# Designing a minibinder for a molybdopterin synthase sulfur carrier subunit

The target is the molybdopterin synthase sulfur carrier subunit of Caldisericum exile.

Target sequence: MIKVLFFGEVKRILNKDFIEFDFTGSLSALKNELANTFPEVASVLNTCAFAVNKEYKTLNYELKGNEEVAIIPPVGGG

Starting binder: SIEEKIRRYLERAEAVLEELKKIAEEEGVELTPPFLMAFQQQVRLDVEKIRRGEEPPPLNLERLKEDLRDHDKYFGRKRSQ

Backbone model:
Amino acid sequence: MIKVLFFGEVKRILNKDFIEFDFTGSLSALKNELANTFPEVASVLNTCAFAVNKEYKTLNYELKGNEEVAIIPPVGGG
Amino acid sequence: SIEEKIRRYLERAEAVLEELKKIAEEEGVELTPPFLMAFQQQVRLDVEKIRRGEEPPPLNLERLKEDLRDHDKYFGRKRSQ
Repeated sequence: MIKVLFFGEVKRILNKDFIEFDFTGSLSALKNELANTFPEVASVLNTCAFAVNKEYKTLNYELKGNEEVAIIPPVGGG
Repeated sequence: SIEEKIRRYLERAEAVLEELKKIAEEEGVELTPPFLMAFQQQVRLDVEKIRRGEEPPPLNLERLKEDLRDHDKYFGRKRSQ
């Protein structure tokens, strides 16, 4: 079980602070699953950085379980 | 010229960042490294738009304030005290 936290425009579009998610795999796989689950943010997800337990990771990072993943889009766009 | 538009955009982006610093001081919130990285990423995307001959939307100060507070709440050190 992982906790996925949403920031910026992703948070605003989804109107959600976070979800809890039973997921295994890479951050790349997580991004794809989020895009499938929430198609309204699919394009914004391609601009986001990902942090696991408050540390930035690349998309090839393998989630270990019981981690926090922050979805961090660019800030300030109109 | 495209280069002049980029220079003017960067001047505006610097002014916005200075305003955010003042707001952070006034509210007692931190400009966290993750927030600054996210702001820098927006600037890079907007410069790329200008290079393609596009006009990016203006930076949105109200959304920036909201995002600043969210980043401080999660990444800020004062939250843990």

All structures and binding outcomes here are computed predictions, not measurements.

## Round 1: R63D/D67E

Binder R63 forms a salt bridge with target E9 but lies against the like-charged R12. Binder D67 pairs with R12 and touches V75. Is R63D/D67E predicted to bind less well than the parent sequence, here the starting binder?

Yes, far less well. E67 keeps the R12 bridge, but D63 only grazes G77, and other contacts with the target's C-terminal tail disappear. Acid may suit position 63 poorly, though either substitution could be responsible.

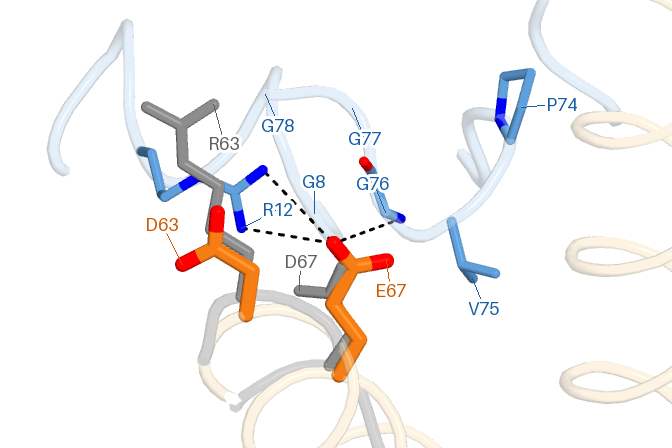
R63D/D67E near target R12 and V75 to G78, with old side chains gray, new ones orange and target residues blue. Each close-up shows one of several predicted models, with close polar atoms joined by dashes; the text follows the consensus of the predictions, so the two can differ.

## Round 2: Q42K/R63F

Binder Q42 rests on target P74 and V75 and hydrogen-bonds to the G77 backbone, while R63 sits by E9 and R12. True or false: Q42K/R63F and the parent sequence have about equal predicted binding?

False; the variant is predicted to bind better and becomes the parent sequence. K42 makes little contact, while F63 lies against target R12 and G76 to G78. The ring plausibly covers the exposed glycine backbone without repelling R12, although its effect is not isolated.

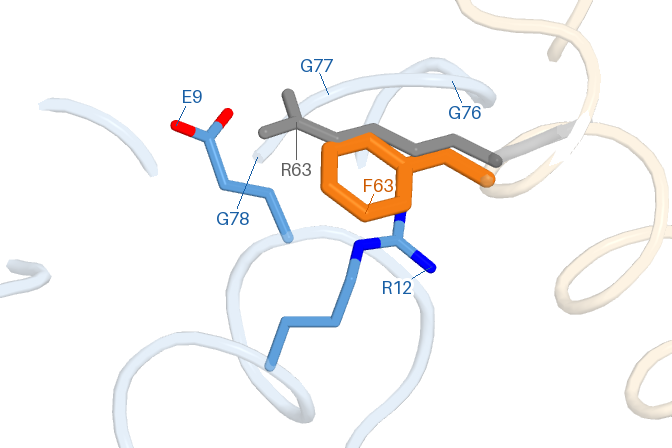
R63F beside target E9, R12 and G76 to G78.

## Round 3: P34E/F75L

Binder P34, in helix 2, touches target Y56, and binder F75, in helix 3, touches K54 and I72. Does P34E/F75L disrupt the modelled association?

Yes, and the parent sequence stays. E34 still meets Y56, but L75 no longer reaches I72. Reduced hydrophobic coverage could explain the decline, as could losing proline's rigidity.

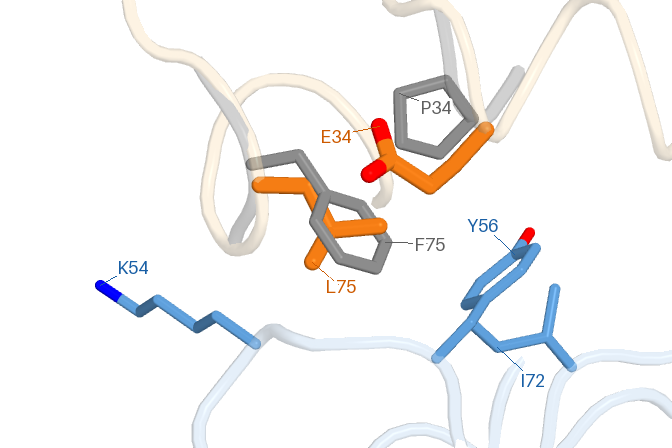
P34E/F75L with target K54, Y56 and I72.

## Round 4: E66K/Y74F

Binder E66 forms salt bridges with target K11 and R12. Binder Y74 lies across the target's strands and hydrogen-bonds to E68. Does E66K/Y74F improve or worsen predicted binding?

It worsens it. F74 keeps the packing without the hydrogen bond, and K66 loses its bridges. Placing a positive charge by the target's basic helix is the likelier cause.

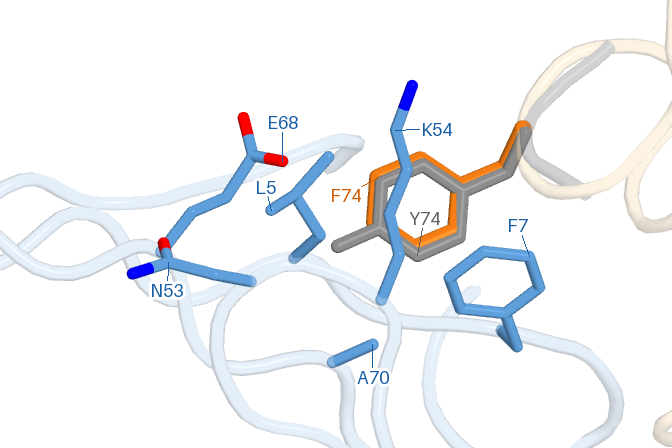
Y74F against target L5, F7, K54, E68 and A70.

## Round 5: M37R

Binder M37, in helix 2, leans on target Y56. Would you expect M37R to destabilise the complex?

No, the complex is likely stabilised, and M37R is carried forward. R37 meets the same tyrosine. Arginine's flat, charged tip can interact favorably with aromatic rings, which may explain the gain.

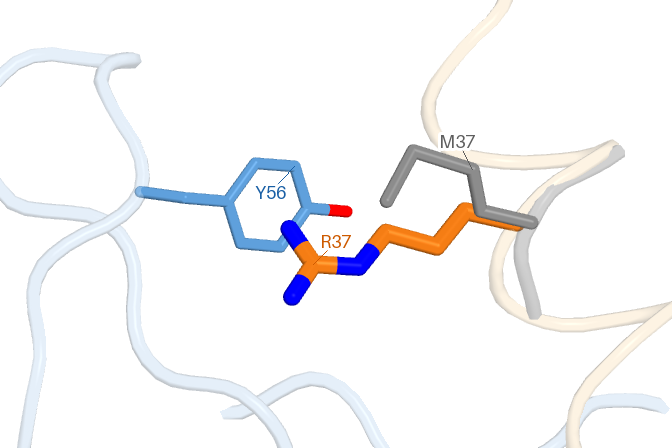
M37R beside target Y56.

## Round 6: S80N

Binder S80, near the C-terminus, has no lasting contact with the target. Is S80N predicted to bind less well than the parent sequence?

No, about as well, and it is not kept. N80 also stays clear of the target, so this polar exchange probably has nothing to act on.

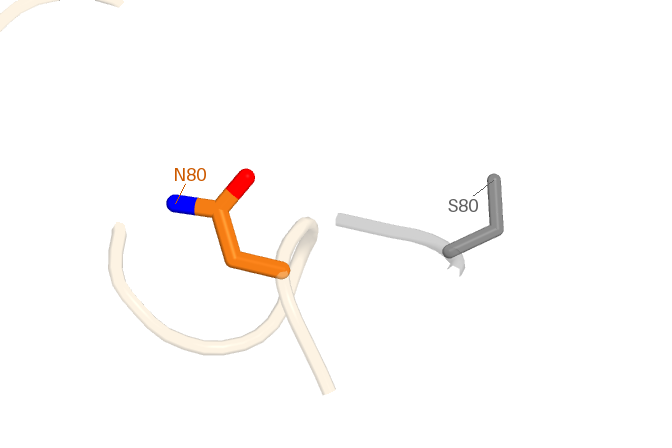
S80N, with the old binder overlaid on the new pose and no target residue nearby.

## Round 7: L31A

Binder L31 lies in the loop before helix 2, off the interface. True or false: L31A leaves predicted binding about the same?

True, and the parent sequence stays. A31 is also out of contact, suggesting that the interface does not need leucine's bulk here.

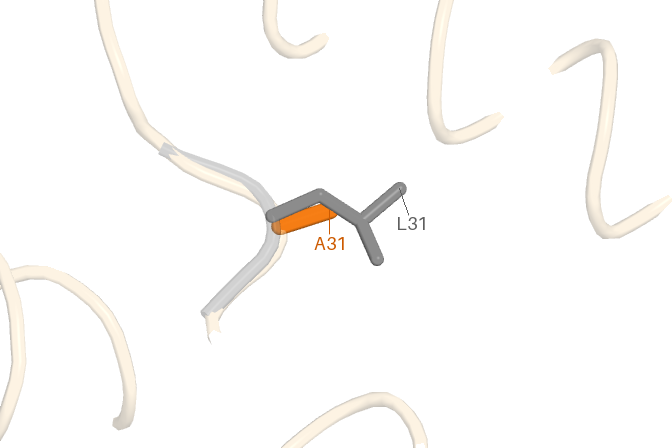
L31A, with no target residue close enough to draw.

## Round 8: P57E

Binder P57, in the loop before helix 3, initially touched target G78 but no longer does so consistently. Does P57E disrupt the modelled association?

No, it appears unaffected, and P57 is retained. E57 finds no target partner, which probably makes its charge irrelevant.

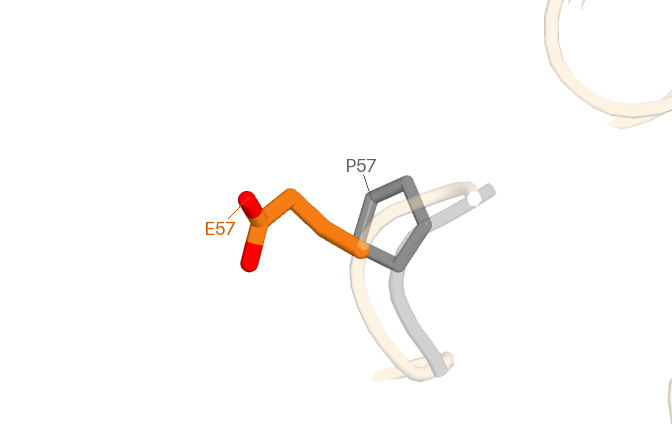
P57E, with no target residue within drawing range.

## Round 9: K73R

Binder K73, in helix 3, makes no regular contact with the target. Does K73R improve or worsen predicted binding?

Neither; it looks neutral and is set aside. R73 approaches the like-charged target K11, apparently at little cost.

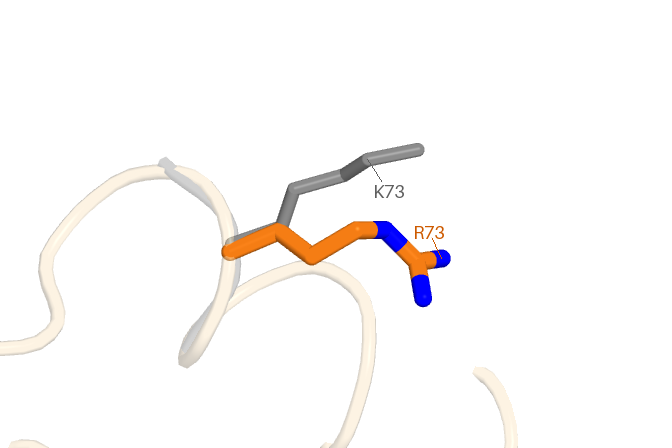
K73R, with no target residue near enough to show.

## Round 10: Y74V

Binder Y74 covers target L5, F7, K54, E68 and A70, hydrogen-bonding to E68 and, through its backbone, to K54. Would you expect Y74V to destabilise the complex?

No, stability likely stays the same, and Y74 is retained. V74 loses E68 and A70 but keeps L5, F7 and the backbone bond, which seem sufficient. The dispensable E68 bond further implicates E66K in round 4.

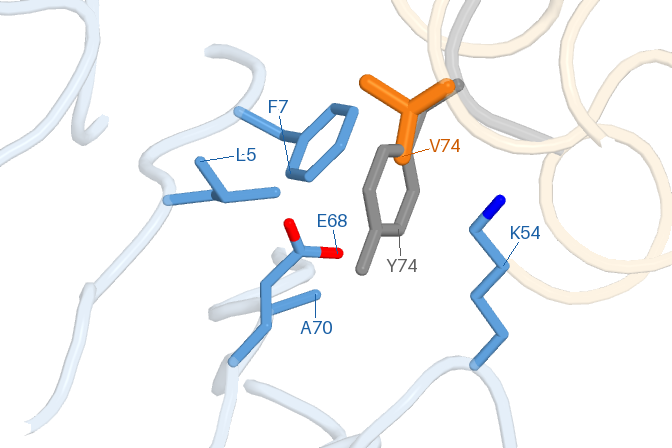
Y74V against target L5, F7, K54, E68 and A70.

## Round 11: L59F/K73R

Binder L59, a loop residue that initially touched target G76, now has no consistent target contact, and neither does K73. Is L59F/K73R predicted to bind less well than the parent sequence?

No, it is predicted to bind better, and both substitutions are carried forward. Neither new side chain settles on the target, so contacts do not explain this. Since K73R alone was neutral, the gain presumably comes from L59F or the combination.

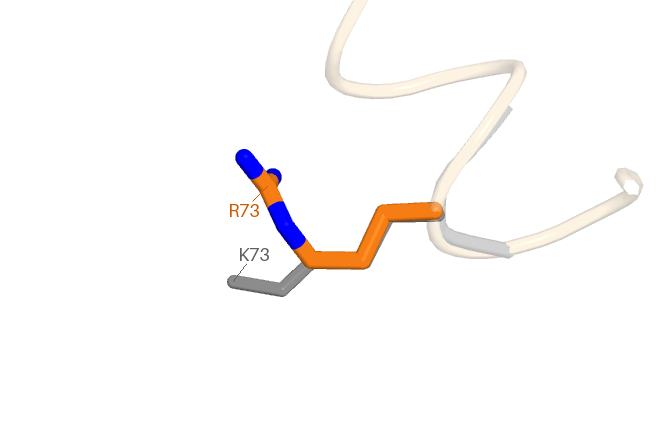
K73R, with no target residue close enough to appear.

## Round 12: D70S

Binder D70 touches target F7 and forms a salt bridge with K11. True or false: D70S and the parent sequence have about equal predicted binding?

True, and D70 stays. S70 only brushes those residues. The bridge evidently adds little, perhaps because water competes for the charges.

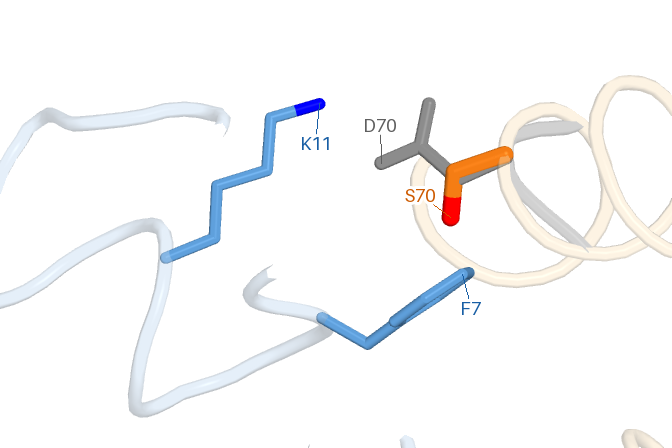
D70S near target F7 and K11.

## Round 13: R37V/F63D

Binder R37 rests on target Y56, and F63 covers R12 and the tail glycines. Does R37V/F63D disrupt the modelled association?

Yes, severely. V37 loses Y56. D63 gains a salt bridge with R12 but sits near the acidic E9 and gives up G77 and G78. The new ion pair apparently cannot compensate for the packing lost at these two sites.

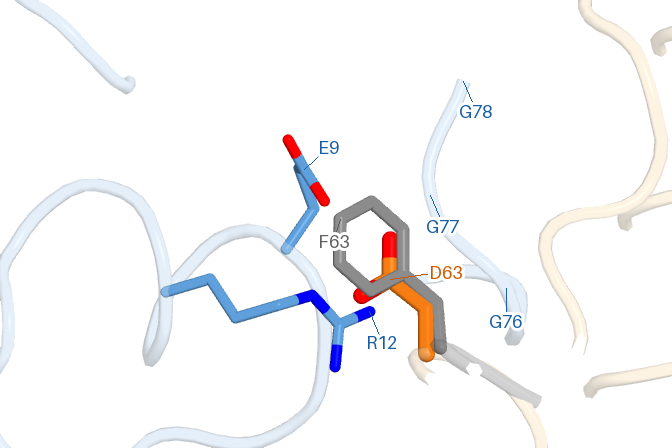
F63D beside target E9, R12 and G76 to G78.

## Round 14: R37K/H71Y

Binder R37 contacts target Y56, while binder H71 contacts F7. Does R37K/H71Y improve or worsen predicted binding?

It worsens it. K37 still touches Y56 and Y71 additionally reaches I72 and V75, but binder P34 slips off Y56. Lysine may be a poorer ring partner than arginine, or the larger tyrosine may shift the binder.

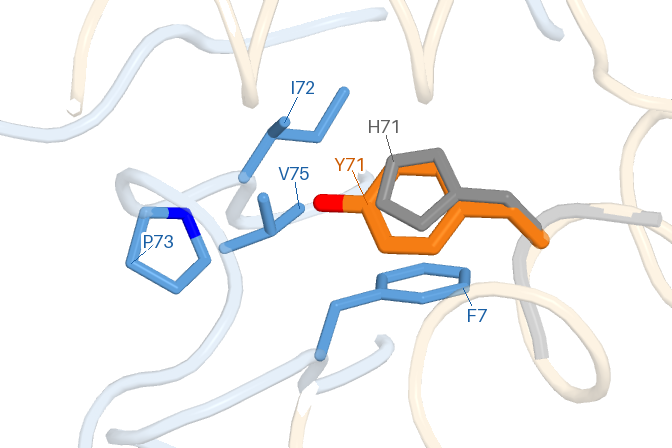
H71Y with target F7, I72, P73 and V75.

## Round 15: F35M/F39I

Binder F35 and F39, both in helix 2, press against target V75. Would you expect F35M/F39I to destabilise the complex?

Yes, it is likely much less stable. Both replacements still touch V75, but binder A38 no longer packs against it. The pocket around this valine probably depends on shape as well as hydrophobicity.

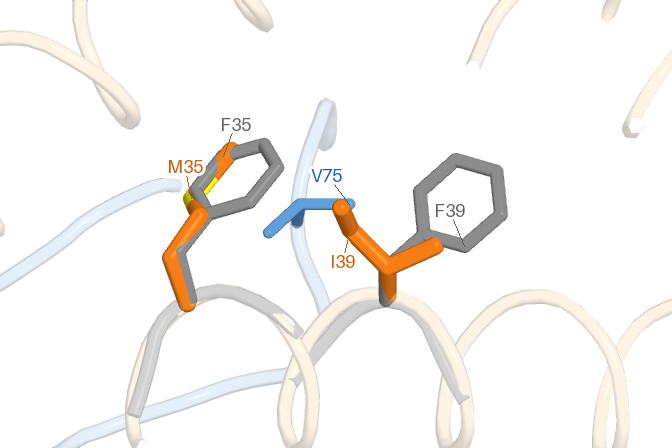
F35M/F39I around target V75.

## Round 16: L45R/H71Y

Binder L45 sits against target T47 and P74, and H71 against F7. Is L45R/H71Y predicted to bind less well than the parent sequence?

Yes, far less well. R45 keeps leucine's partners, while Y71 again extends to I72 and V75 and binder P34 again leaves Y56. A charge against target P74 may be costly, but H71Y is never tested alone, so the blame remains uncertain.

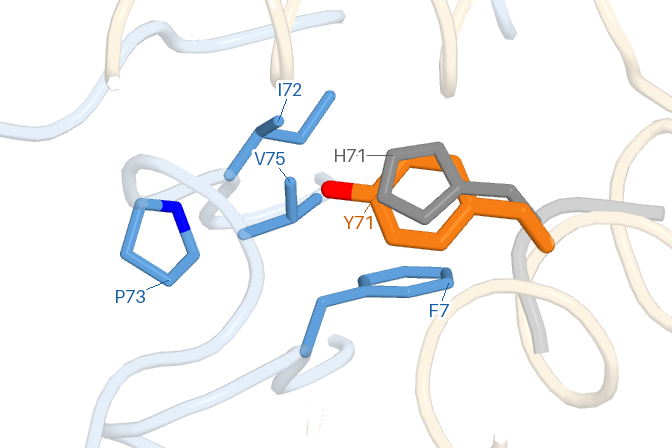
H71Y near target F7, I72, P73 and V75.

## Round 17: A38F/F39Y

Binder A38 touches target V75 and shares a backbone hydrogen bond with it, and F39 packs alongside. True or false: A38F/F39Y leaves predicted binding about the same?

False; predicted binding is far worse. Y39 still touches V75, but F38 loses the backbone bond and instead meets target A49, Y56, I72 and P74. Its bulk plausibly prevents close approach to the tail, though the hydroxyl on Y39 could also hurt.

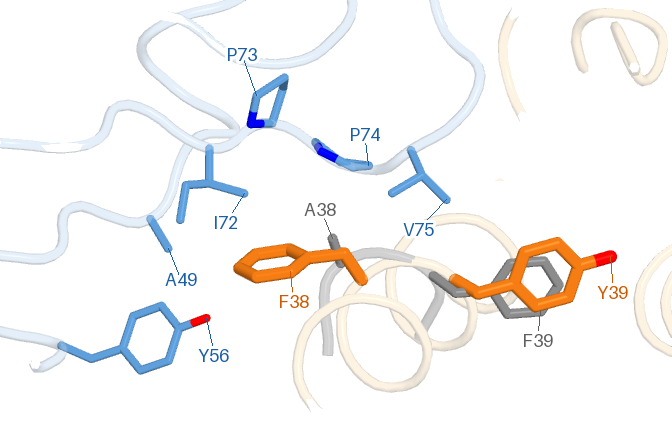
A38F/F39Y among target A49, Y56 and I72 to V75.

## Round 18: F63I/D67N

Binder F63 covers target R12 and the tail glycines. Binder D67 pairs with R12, touches V75 and hydrogen-bonds to the G76 backbone. Does F63I/D67N disrupt the modelled association?

Yes, severely. No reliable bound arrangement emerges, so new contacts cannot be described. Removing both the ring and the negative charge beside R12 may leave that region unanchored.

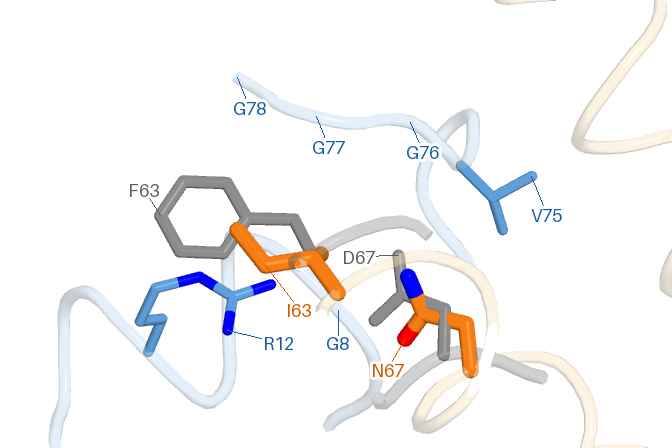
F63I/D67N with target G8, R12 and V75 to G78.

## What the predictions favor

The best design comes from round 11, carries M37R/Q42K/L59F/R63F/K73R and is predicted to bind far better than the starting binder.

Final binder: SIEEKIRRYLERAEAVLEELKKIAEEEGVELTPPFLRAFQQKVRLDVEKIRRGEEPPPFNLEFLKEDLRDHDRYFGRKRSQ

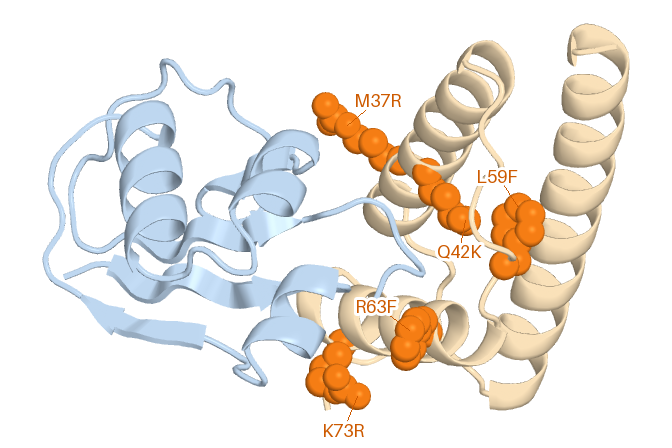
The final complex, with the target pale blue, the binder pale orange and side chains that differ from the start as orange spheres.

The predictions favor a close fit around the target's tail, P74 to G78. Binder F35, F39 and L64 surround V75, a small A38 allows a backbone hydrogen bond to it, and L45 covers P74. Phenylalanine at binder position 63 suits the glycines and R12, with acids at 66 and 67 facing that arginine.

Target Y56 favors arginine at binder position 37, the only gain from a single substitution. Binder H71 and F75 cover the target's strands around F7 and I72. Binder position 74 accepts tyrosine or valine, and positions 31, 57, 70 and 80 tolerate the changes tried. F59 and R73 help as a pair without evident contacts.

The changes to avoid were all tested in pairs, so each is a caution: aspartate at binder position 63, positive charge at 45 or 66, a neutral 67, more bulk at 38 or 71, and loss of the rings at 35, 39, 63 or 75.